# Side-chain choices for an antibody Fv against a LysR family regulator

Target, from an Enterobacteriaceae LysR family transcriptional regulator: AQQNILALLHTFETAALHMSFTKAATTLSLTQGAVSQRMRSLESMLGFRLFIRMTRKLQLTDEGERLLSVLAFSLKRISDE

Starting antibody Fv: VH: QVQLVQSGAEVKKPGSSVKVSCKASGGSIDSFSVSWVRQAPGQGLEWMGDIAPIFGMTNYAQKFQGRVIITADESSNTAYMELNSLKSEDTAVYYCAKLLLDDSDDDYDSSLVGFGIWGQGTMVTVSS VL: DIVLTQTPLSLPVSLGDQASISCRSSQSLLDSDGNNYLHWYLQKPGQSPKLLIYKASNRLSGVPDRFSGSGSGTDFTLKISRVEAEDLGVYFCSQRDTNLYYTFGAGTKLELK

A model of the two together, with the target as the first chain:
């Protein structure tokens, strides 16, 4: 359960850093569909959207930006251990 | 699919507390947020708050802040809503509900929309 | 908080009539993705609310095509082209604001004359 959630959070962080599900997929050696499904799962667990899809770009919601900030700090601590 | 089954009706005295349960089946409660919505007799719907069980994160409507506690227990696959310091105006049917995921495109991140799955409701009557 | 104002509060009809219910929002519900995050529910007597329309105009699977939602920004309408007995009940609009709170309109009771 914890390992699964960390993978979802890592996928979110990667997608947010690239602002592209395609680039995140390449970085993580996943398909774009797998990235999308992971984001769907994470948003369902949280109960709010993390991304806004626009015609030719992806944007973070305010909630997504807040989560990214927390993750950047927290995942760095976990990685350093 | 996911079903939500709530505990039975309760009669309470003013000043006491009530704890309503919402058991999920057909999916893990850690996989979705659970909201609580109440409806006084003959009145409209009023959102009380929600929980994201995997994270233990709660969000409460301002009106209920300080009186409501929403929890979840993964081992029993059940969410709970506890309302304290009950008054007669708290007499209502209490619903748990799950958001609908608009998943019309498997290759893109879906959006959460309105409440697509509801429990059957729990009548809580507060009377002296 | 965003206030949703429904009109009328009571709508008496005869079976077969066209019905039209309005929901006005105190702030625009048009999102940056081009969707309006306004949803419609029907609550029949003694039942839980049932989602009918999401994102202003999308019918949930199983909802008859006599139901249609329209509108953008602050003004939204739910129409029923030919009211049937199973359509009677209270209709609510809803939205989620930027504080992640959900609010509902006061409801419109669709009832027989």
């Amino acid at each position: 359960a914890q390992q699964n959630i960390l993978a979802l959070l890592h996928t979110f962080e990667t997608a947010a850093l690239h602002m592209s599900f395609t680039k995140a997929a390449t970085t993580l050696s996943l398909t774009q569909g797998a990235v999308s499904q992971r984001m769907r799962s994470l948003e369902s667990m949280l109960g709010f959207r993390l991304f806004i899809r626009m015609t030719r770009k992806l944007q973070l919601t305010d909630e997504g930006e807040r989560l990214l900030s927390v993750l950047a700090f927290s995942l760095k601590r976990i990685s350093d251990e | 699919q996911v079903q939500l089954v709530q505990s039975g009706a309760e009669v309470k005295k003013p000043g006491s507390s009530v704890k309503v349960s919402c058991k999920a089946s057909g999916g893990s409660i850690d996989s979705f947020s659970v909201s609580w919505v109440r409806q006084a007799p003959g009145q409209g719907l009023e959102w009380m708050g929600d929980i994201a069980p995997i994270f233990g994160m709660t969000n409460y409507a301002q009106k209920f802040q300080g009186r409501v506690i929403i929890t979840a227990d993964e081992s029993s696959n059940t969410a709970y809503m506890e309302l304290n310091s009950l008054k007669s105006e708290d007499t209502a049917v209490y619903y748990c509900a799950k958001l609908l995921l608009d998943d019309s495109d498997d290759d893109y991140d879906s959006s959460l929309v309105g409440f697509g799955i509801w429990g059957q409701g729990t009548m809580v009557t507060v009377s002296s | 908080d965003i206030v949703l104002t429904q009109t009328p509060l009571s709508l008496p009809v005869s079976l077969g009539d066209q019905a039209s219910i309005s929901c006005r929002s105190s702030q625009s519900l048009l999102d940056s993705d081009g969707n309006n995050y306004l949803h419609w529910y029907l609550q029949k007597p003694g039942q839980s609310p049932k989602l009918l329309i999401y994102k202003a105009s999308n019918r949930l699977s199983g909802v008859p095509d006599r139901f249609s939602g329209s509108g953008s920004g602050t003004d939204f309408t739910l129409k029923i082209s030919r009211v049937e007995a199973e359509d009677l009940g209270v209709y609510f609009c809803s939205q989620r604001d930027t504080n992640l709170y959900y609010t509902f309109g006061a409801g419109t009771k669709l009832e027989l004359k």

The site centred on target residues 40 to 53, which run from a helix through a short loop (G47, F48, R49) into a strand. The heavy chain covered the helix and nearby hydrophobic residues, while the light chain gathered around the loop.

All structures and binding effects described here were computed, not measured. Numbering is sequential along each chain and follows no antibody scheme. Each variant was built on and compared with the reference, meaning the best design up to that point.

## The light-chain loops around target R49

The first variant combined heavy-chain D106E with light-chain D31M/L100W. Heavy-chain D106 had no steady contact, light-chain D31 formed a salt bridge with target R49, and light-chain L100 rested against target F48 and E63. Binding-wise, the variant was predicted to be impaired. It could not be placed reliably on the target, and no single substitution could be blamed.

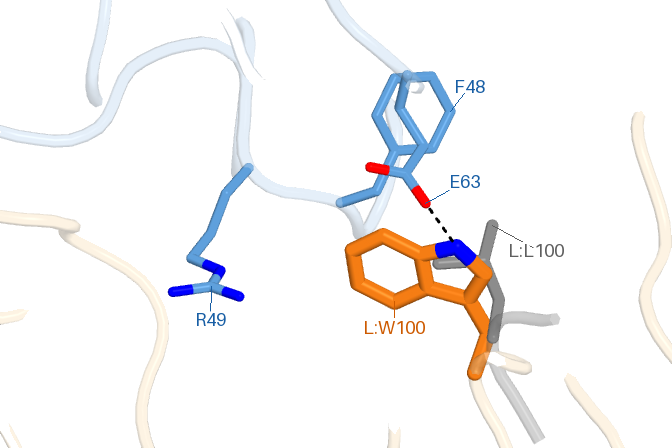
Light-chain L100W beside target F48, R49 and E63, with the old side chain gray, the new one orange and target residues blue. Here and below, any dashes link polar atoms that lie close in one sampled model; only those that persist from model to model count as bonds in the text.

Light-chain D31Y/R96D replaced the same aspartate along with an arginine that hydrogen-bonded to the backbone of target G47. This variant showed greatly reduced predicted binding. No dependable model of the complex emerged to tell the two effects apart.

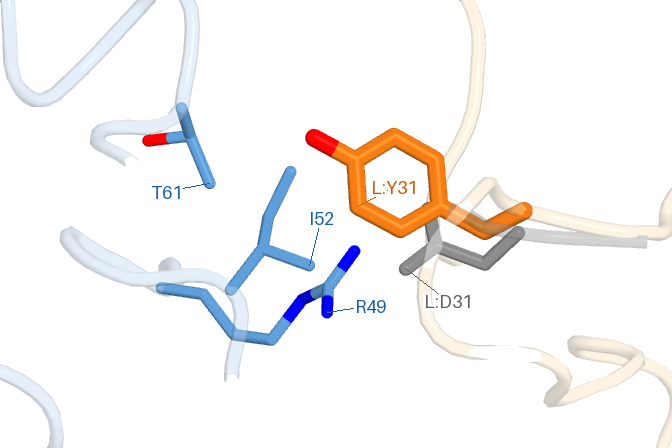
Light-chain D31Y, overlaid on the reference pose, near target R49, I52 and T61.

Light-chain R96D was then tested alone. Its predicted affinity sank far below the reference, again without a well-defined pose. The charge reversal was therefore damaging by itself in this background, perhaps because aspartate cannot donate arginine's hydrogen bond and added negative charge to already acidic light-chain loops.

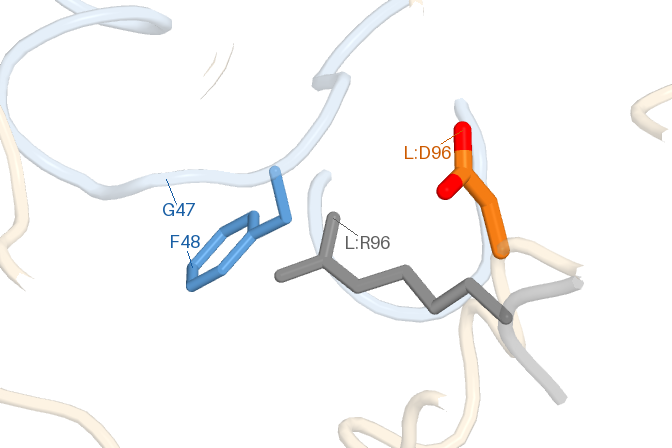
Light-chain R96D, overlaid on the reference pose, near target G47 and F48.

Light-chain S32G/D97V changed a serine that grazed target I52, M54 and Q59, and an aspartate with no steady contact. This binder was predicted to outbind the reference and took its place. Light-chain G32 stayed peripheral, but V97 made a backbone hydrogen bond to target R49. Light-chain N99 also gained hydrogen bonds and packing with that arginine, while heavy-chain S111 lost contact with it. The pair may have let CDR-L3 settle closer to the target loop.

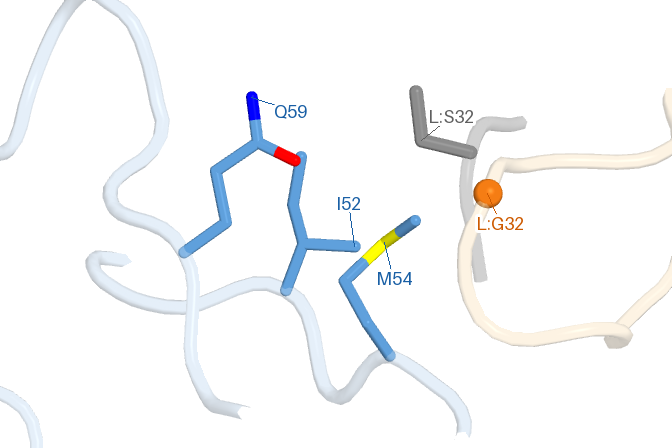
Light-chain S32G beside target I52, M54 and Q59.

## The helix end and the CDR-L3 edge

Heavy-chain S31L/L99Q altered a serine with a backbone hydrogen bond to target S44 and a leucine lying against target G47. In binding terms, the variant was computed to be severely impaired. Its pose was uncertain, so crowding at the helix and a polar amide in a nonpolar contact were only possible explanations.

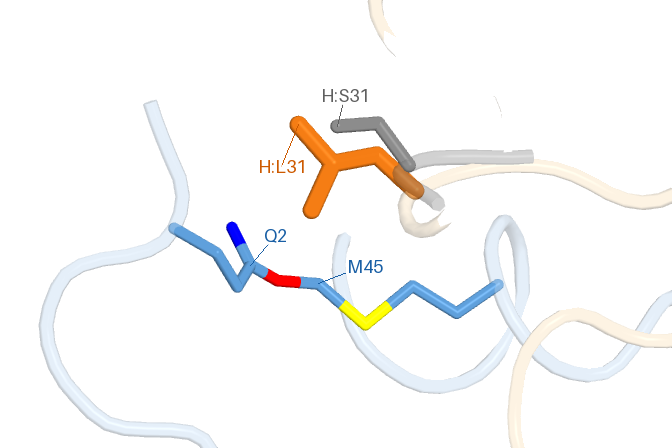
Heavy-chain S31L, overlaid on the reference pose, near target Q2 and M45.

Heavy-chain A52V came with light-chain N99R. The alanine touched target L46, and the asparagine hydrogen-bonded to target R49 and E63. The variant showed reduced binding in the model. The valine kept its contact, but the arginine only brushed target E63. Heavy-chain I54 lost target M45, and heavy-chain F55 lost target L9 and L42, suggesting that the branched valine displaced CDR-H2.

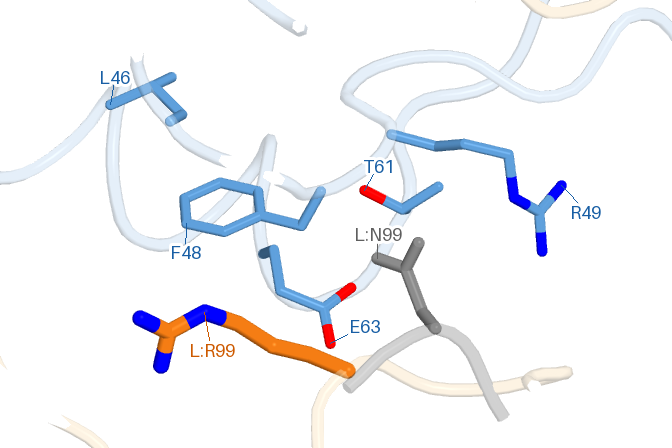
Light-chain N99R among target L46, F48, R49, T61 and E63.

Heavy-chain F32K replaced a ring that only skimmed target S44 and M45. Predicted affinity fell far below the reference, and no reliable pose was found. Such light contacts did not explain the loss; the ring may instead have supported the shape of CDR-H1.

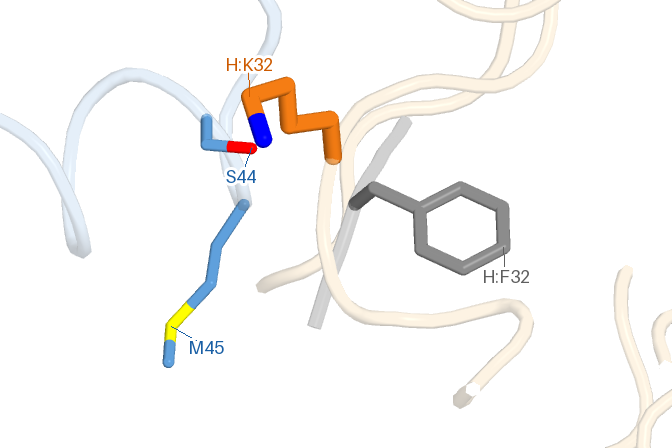
Heavy-chain F32K, overlaid on the reference pose, near target S44 and M45.

Light-chain N99R next appeared alone, again removing the asparagine bonded to target R49 and E63. This binder was predicted to roughly match the reference, which was retained. The arginine took over packing against target F48 and E63 from light-chain L100, though it sat near the like-charged target R66. This pointed to heavy-chain A52V, alone or in combination, as the earlier liability.

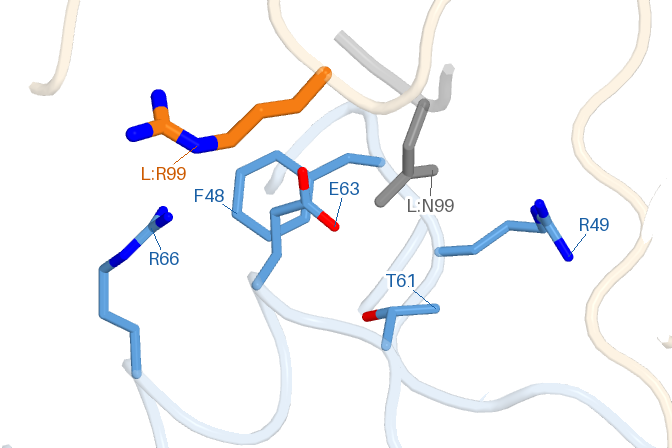
Light-chain N99R beside target F48, R49, T61, E63 and R66.

## CDR-H3 and the network at target R49

Heavy-chain Y108L removed a ring that lay against target F21, R53 and L58. Binding-wise, the variant was predicted to be essentially unchanged. Leucine kept only target F21, and CDR-L3 lost some contacts, but heavy-chain S110 gained a backbone hydrogen bond to target R53 that may have compensated.

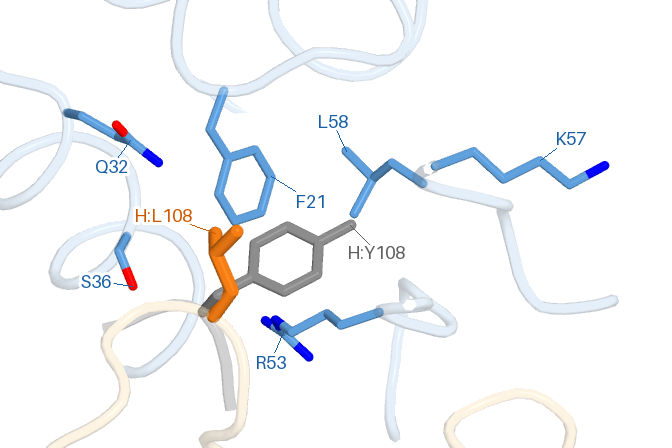
Heavy-chain Y108L with target F21, R53, L58 and neighbouring residues.

Heavy-chain D109L/L112I changed an aspartate at the fringe of target R53 and a leucine nestled against target E43, G47 and F48. The variant showed weaker predicted binding. The new leucine packed against target R53, but the isoleucine held only F48, and light-chain N99 loosened its hold on target R49. Branching close to the backbone may have fitted the target loop poorly, although neither substitution was tested alone.

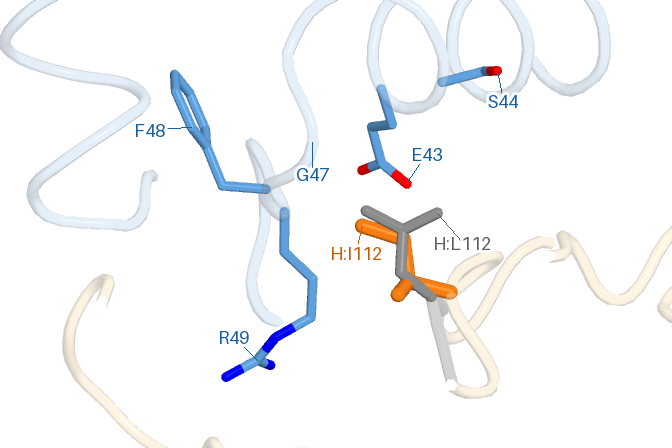
Heavy-chain L112I beside target E43, S44, G47, F48 and R49.

Light-chain R96D returned, now alongside the inherited S32G/D97V, once more replacing the arginine bonded to target G47. Its computed affinity stayed about level with the reference, and it was not kept. The aspartate formed a salt bridge and a backbone hydrogen bond with target R49, which gave up light-chain D31, D33 and Y37. The altered loops apparently allowed an exchange of partners, showing how a substitution's cost can depend on its background.

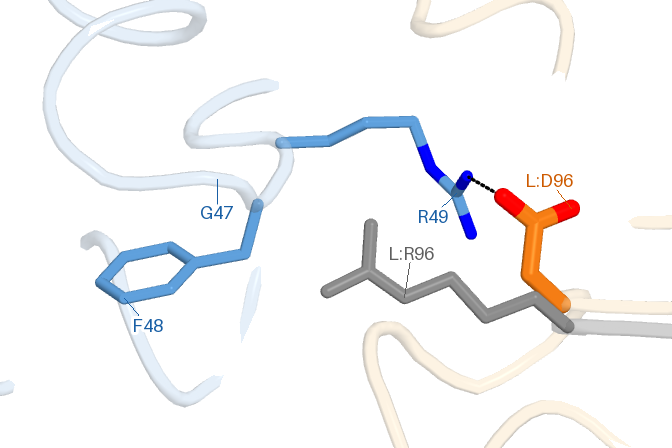
Light-chain R96D beside target G47, F48 and R49.

Light-chain D31L exchanged the aspartate salt-bridged to target R49 for a nonpolar side chain. This binder was predicted to outperform the reference and replaced it. The leucine made only glancing contact with target R49, which also lost its bonds to light-chain D33 and Y37 but gained a backbone hydrogen bond with light-chain R96. Exposed salt bridges often contribute little, and releasing the target arginine may have let it fit CDR-L3 better.

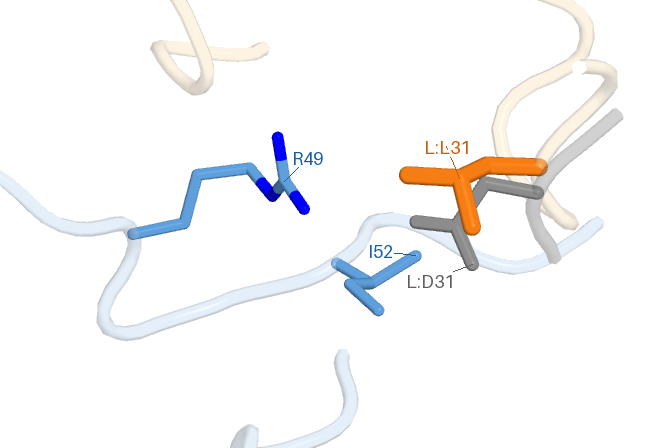
Light-chain D31L beside target R49 and I52.

Heavy-chain F32M/Y108W replaced the ring near target S44 and M45, and a tyrosine that now packed against target F51 and hydrogen-bonded to its backbone. Modelled binding was severely impaired. Methionine kept the faint contacts, tryptophan lay against target R53 instead, and heavy-chain F55 lost target L42. Both variants lacking heavy-chain F32 thus fared badly, consistent with a structural role, though the tryptophan may have contributed.

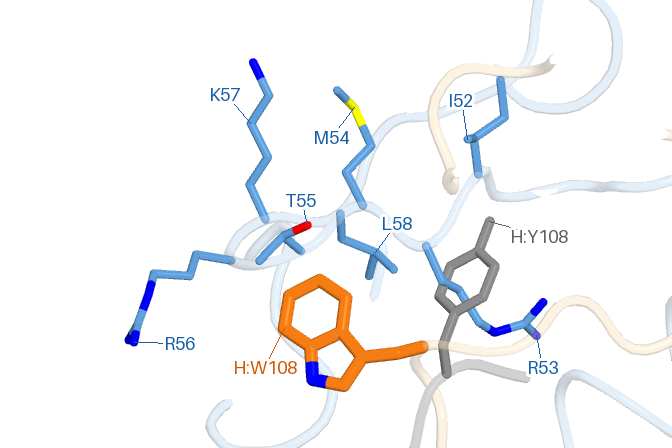
Heavy-chain Y108W beside the target stretch from I52 to L58.

Heavy-chain S110D was paired with light-chain L100K. The serine lightly touched target R49 and F51, while the leucine covered target F48 and E63. The variant showed sharply reduced predicted binding. The aspartate found no steady partner, the lysine scarcely reached target E63, and light-chain R96 lost its backbone bond to target R49. Both charges probably paid a desolvation cost without forming a salt bridge in return.

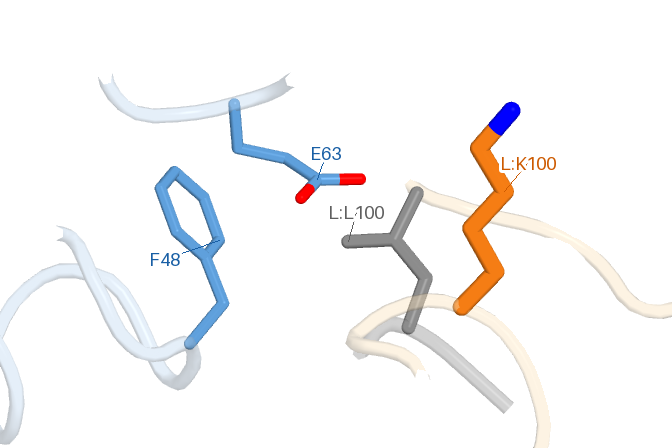
Light-chain L100K beside target F48 and E63.

Heavy-chain Y108D/S110R changed the tyrosine and serine next to target F51. Expected affinity remained close to the reference, which stayed in place. The aspartate hydrogen-bonded to target Q32 and S36 and made a salt bridge and backbone bond with R53. The arginine merely grazed target R40, which lost its packing with heavy-chain S111. New polar bonds seemed only to offset the lost contacts.

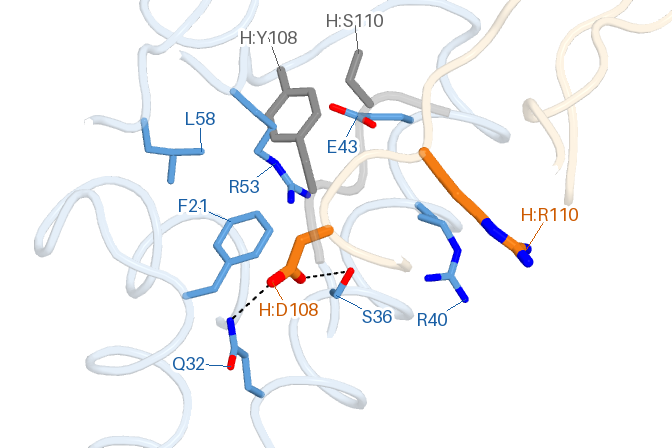
Heavy-chain Y108D/S110R among target F21, Q32, S36, R40, E43, R53 and L58.

## The hydrophobic flanks and neighbouring loops

Heavy-chain I54Y with light-chain L31W enlarged an isoleucine touching target I5 and M45 and a leucine at the edge of target R49. This binder was predicted to about equal the reference and was not carried forward. Tyrosine kept the same partners, tryptophan spread over target R49, I52 and T61, and heavy-chain F55 and Y108 gained packing. The contacts did not explain why this brought no benefit.

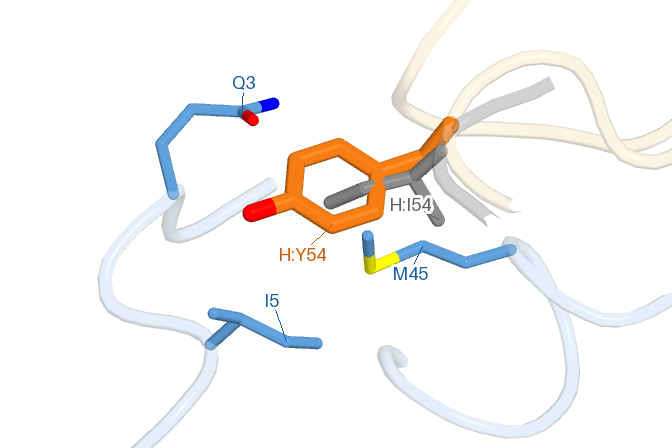
Heavy-chain I54Y beside target Q3, I5 and M45.

Heavy-chain M57W/D109N/S111N changed residues resting on target F48, F21 and R40, respectively. Binding-wise, the variant was predicted to be improved, and it became the reference. Tryptophan spanned target L46 and F48, heavy-chain N109 only brushed target R53, and N111 kept target R40. Light-chain L31 closed onto target R49, while heavy-chain F55 lost target L42. Broader hydrophobic coverage by the indole was a plausible cause, but the substitutions were not separated.

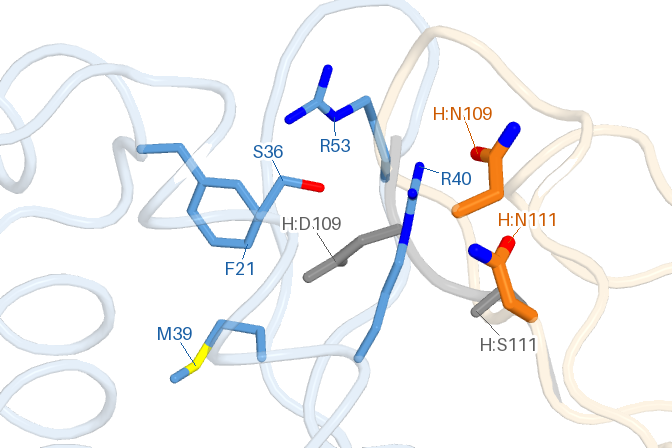
Heavy-chain D109N/S111N beside target F21, S36, M39, R40 and R53.

Light-chain L31Q/N99F replaced the leucine lying against target R49 and I52 and the asparagine hydrogen-bonded to target R49 and E63. The variant showed much weaker computed binding. Both new side chains made only marginal contact. Target R49 lost its backbone bonds with light-chain R96 and V97 and returned to light-chain D33 and Y37. Neither that return nor a new bond from heavy-chain N111 to target E43 appeared to make up for the disrupted CDR-L3 network.

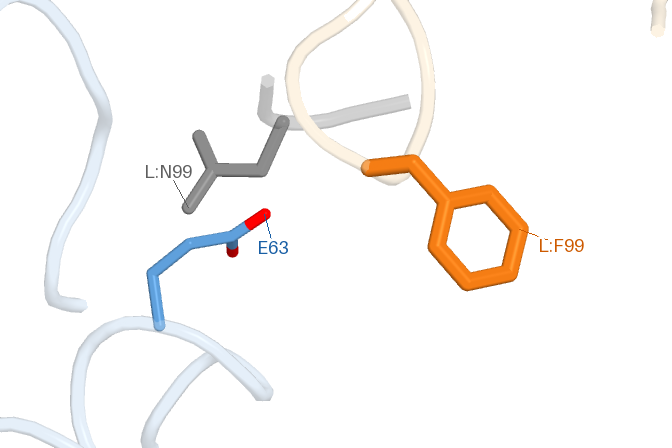
Light-chain N99F near target E63, with the reference overlaid on the variant's pose.

## The whole interface

The best design carried heavy-chain M57W/D109N/S111N and light-chain D31L/S32G/D97V, and was predicted to bind far better than the starting Fv.

Its sequence: VH: QVQLVQSGAEVKKPGSSVKVSCKASGGSIDSFSVSWVRQAPGQGLEWMGDIAPIFGWTNYAQKFQGRVIITADESSNTAYMELNSLKSEDTAVYYCAKLLLDDSDDDYNSNLVGFGIWGQGTMVTVSS VL: DIVLTQTPLSLPVSLGDQASISCRSSQSLLLGDGNNYLHWYLQKPGQSPKLLIYKASNRLSGVPDRFSGSGSGTDFTLKISRVEAEDLGVYFCSQRVTNLYYTFGAGTKLELK

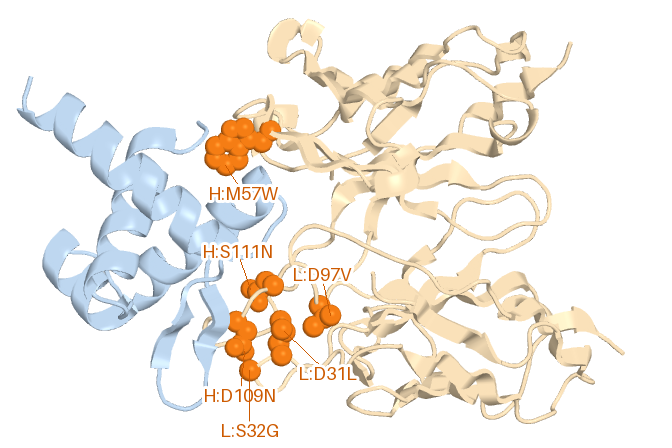
The final complex, with the target pale blue, the binder pale orange and side chains that differ from the start as orange spheres.

The predictions favored holding target R49 through hydrogen bonds from light-chain R96, V97 and N99, with a nonpolar side chain at light-chain 31. They also favored hydrophobic cover for target I5, L9, L46 and F48, supplied by heavy-chain I54, F55, W57 and L112 and light-chain L100, with a small residue at heavy-chain 52. Heavy-chain S31 and S33 held target S44 through backbone bonds. Heavy-chain Y108 made broad contact, although earlier backgrounds tolerated leucine there, or aspartate together with S110R.

The predictions argued against replacing heavy-chain F32 and, on evidence from combined substitutions, against beta-branched residues at heavy-chain 52 and 112 or polar ones at heavy-chain 99 and light-chain 100. Aspartate at light-chain 96 was tolerated only after light-chain S32G/D97V. Overall, a close fit around the target's G47–R49 loop appeared to matter more than added salt bridges.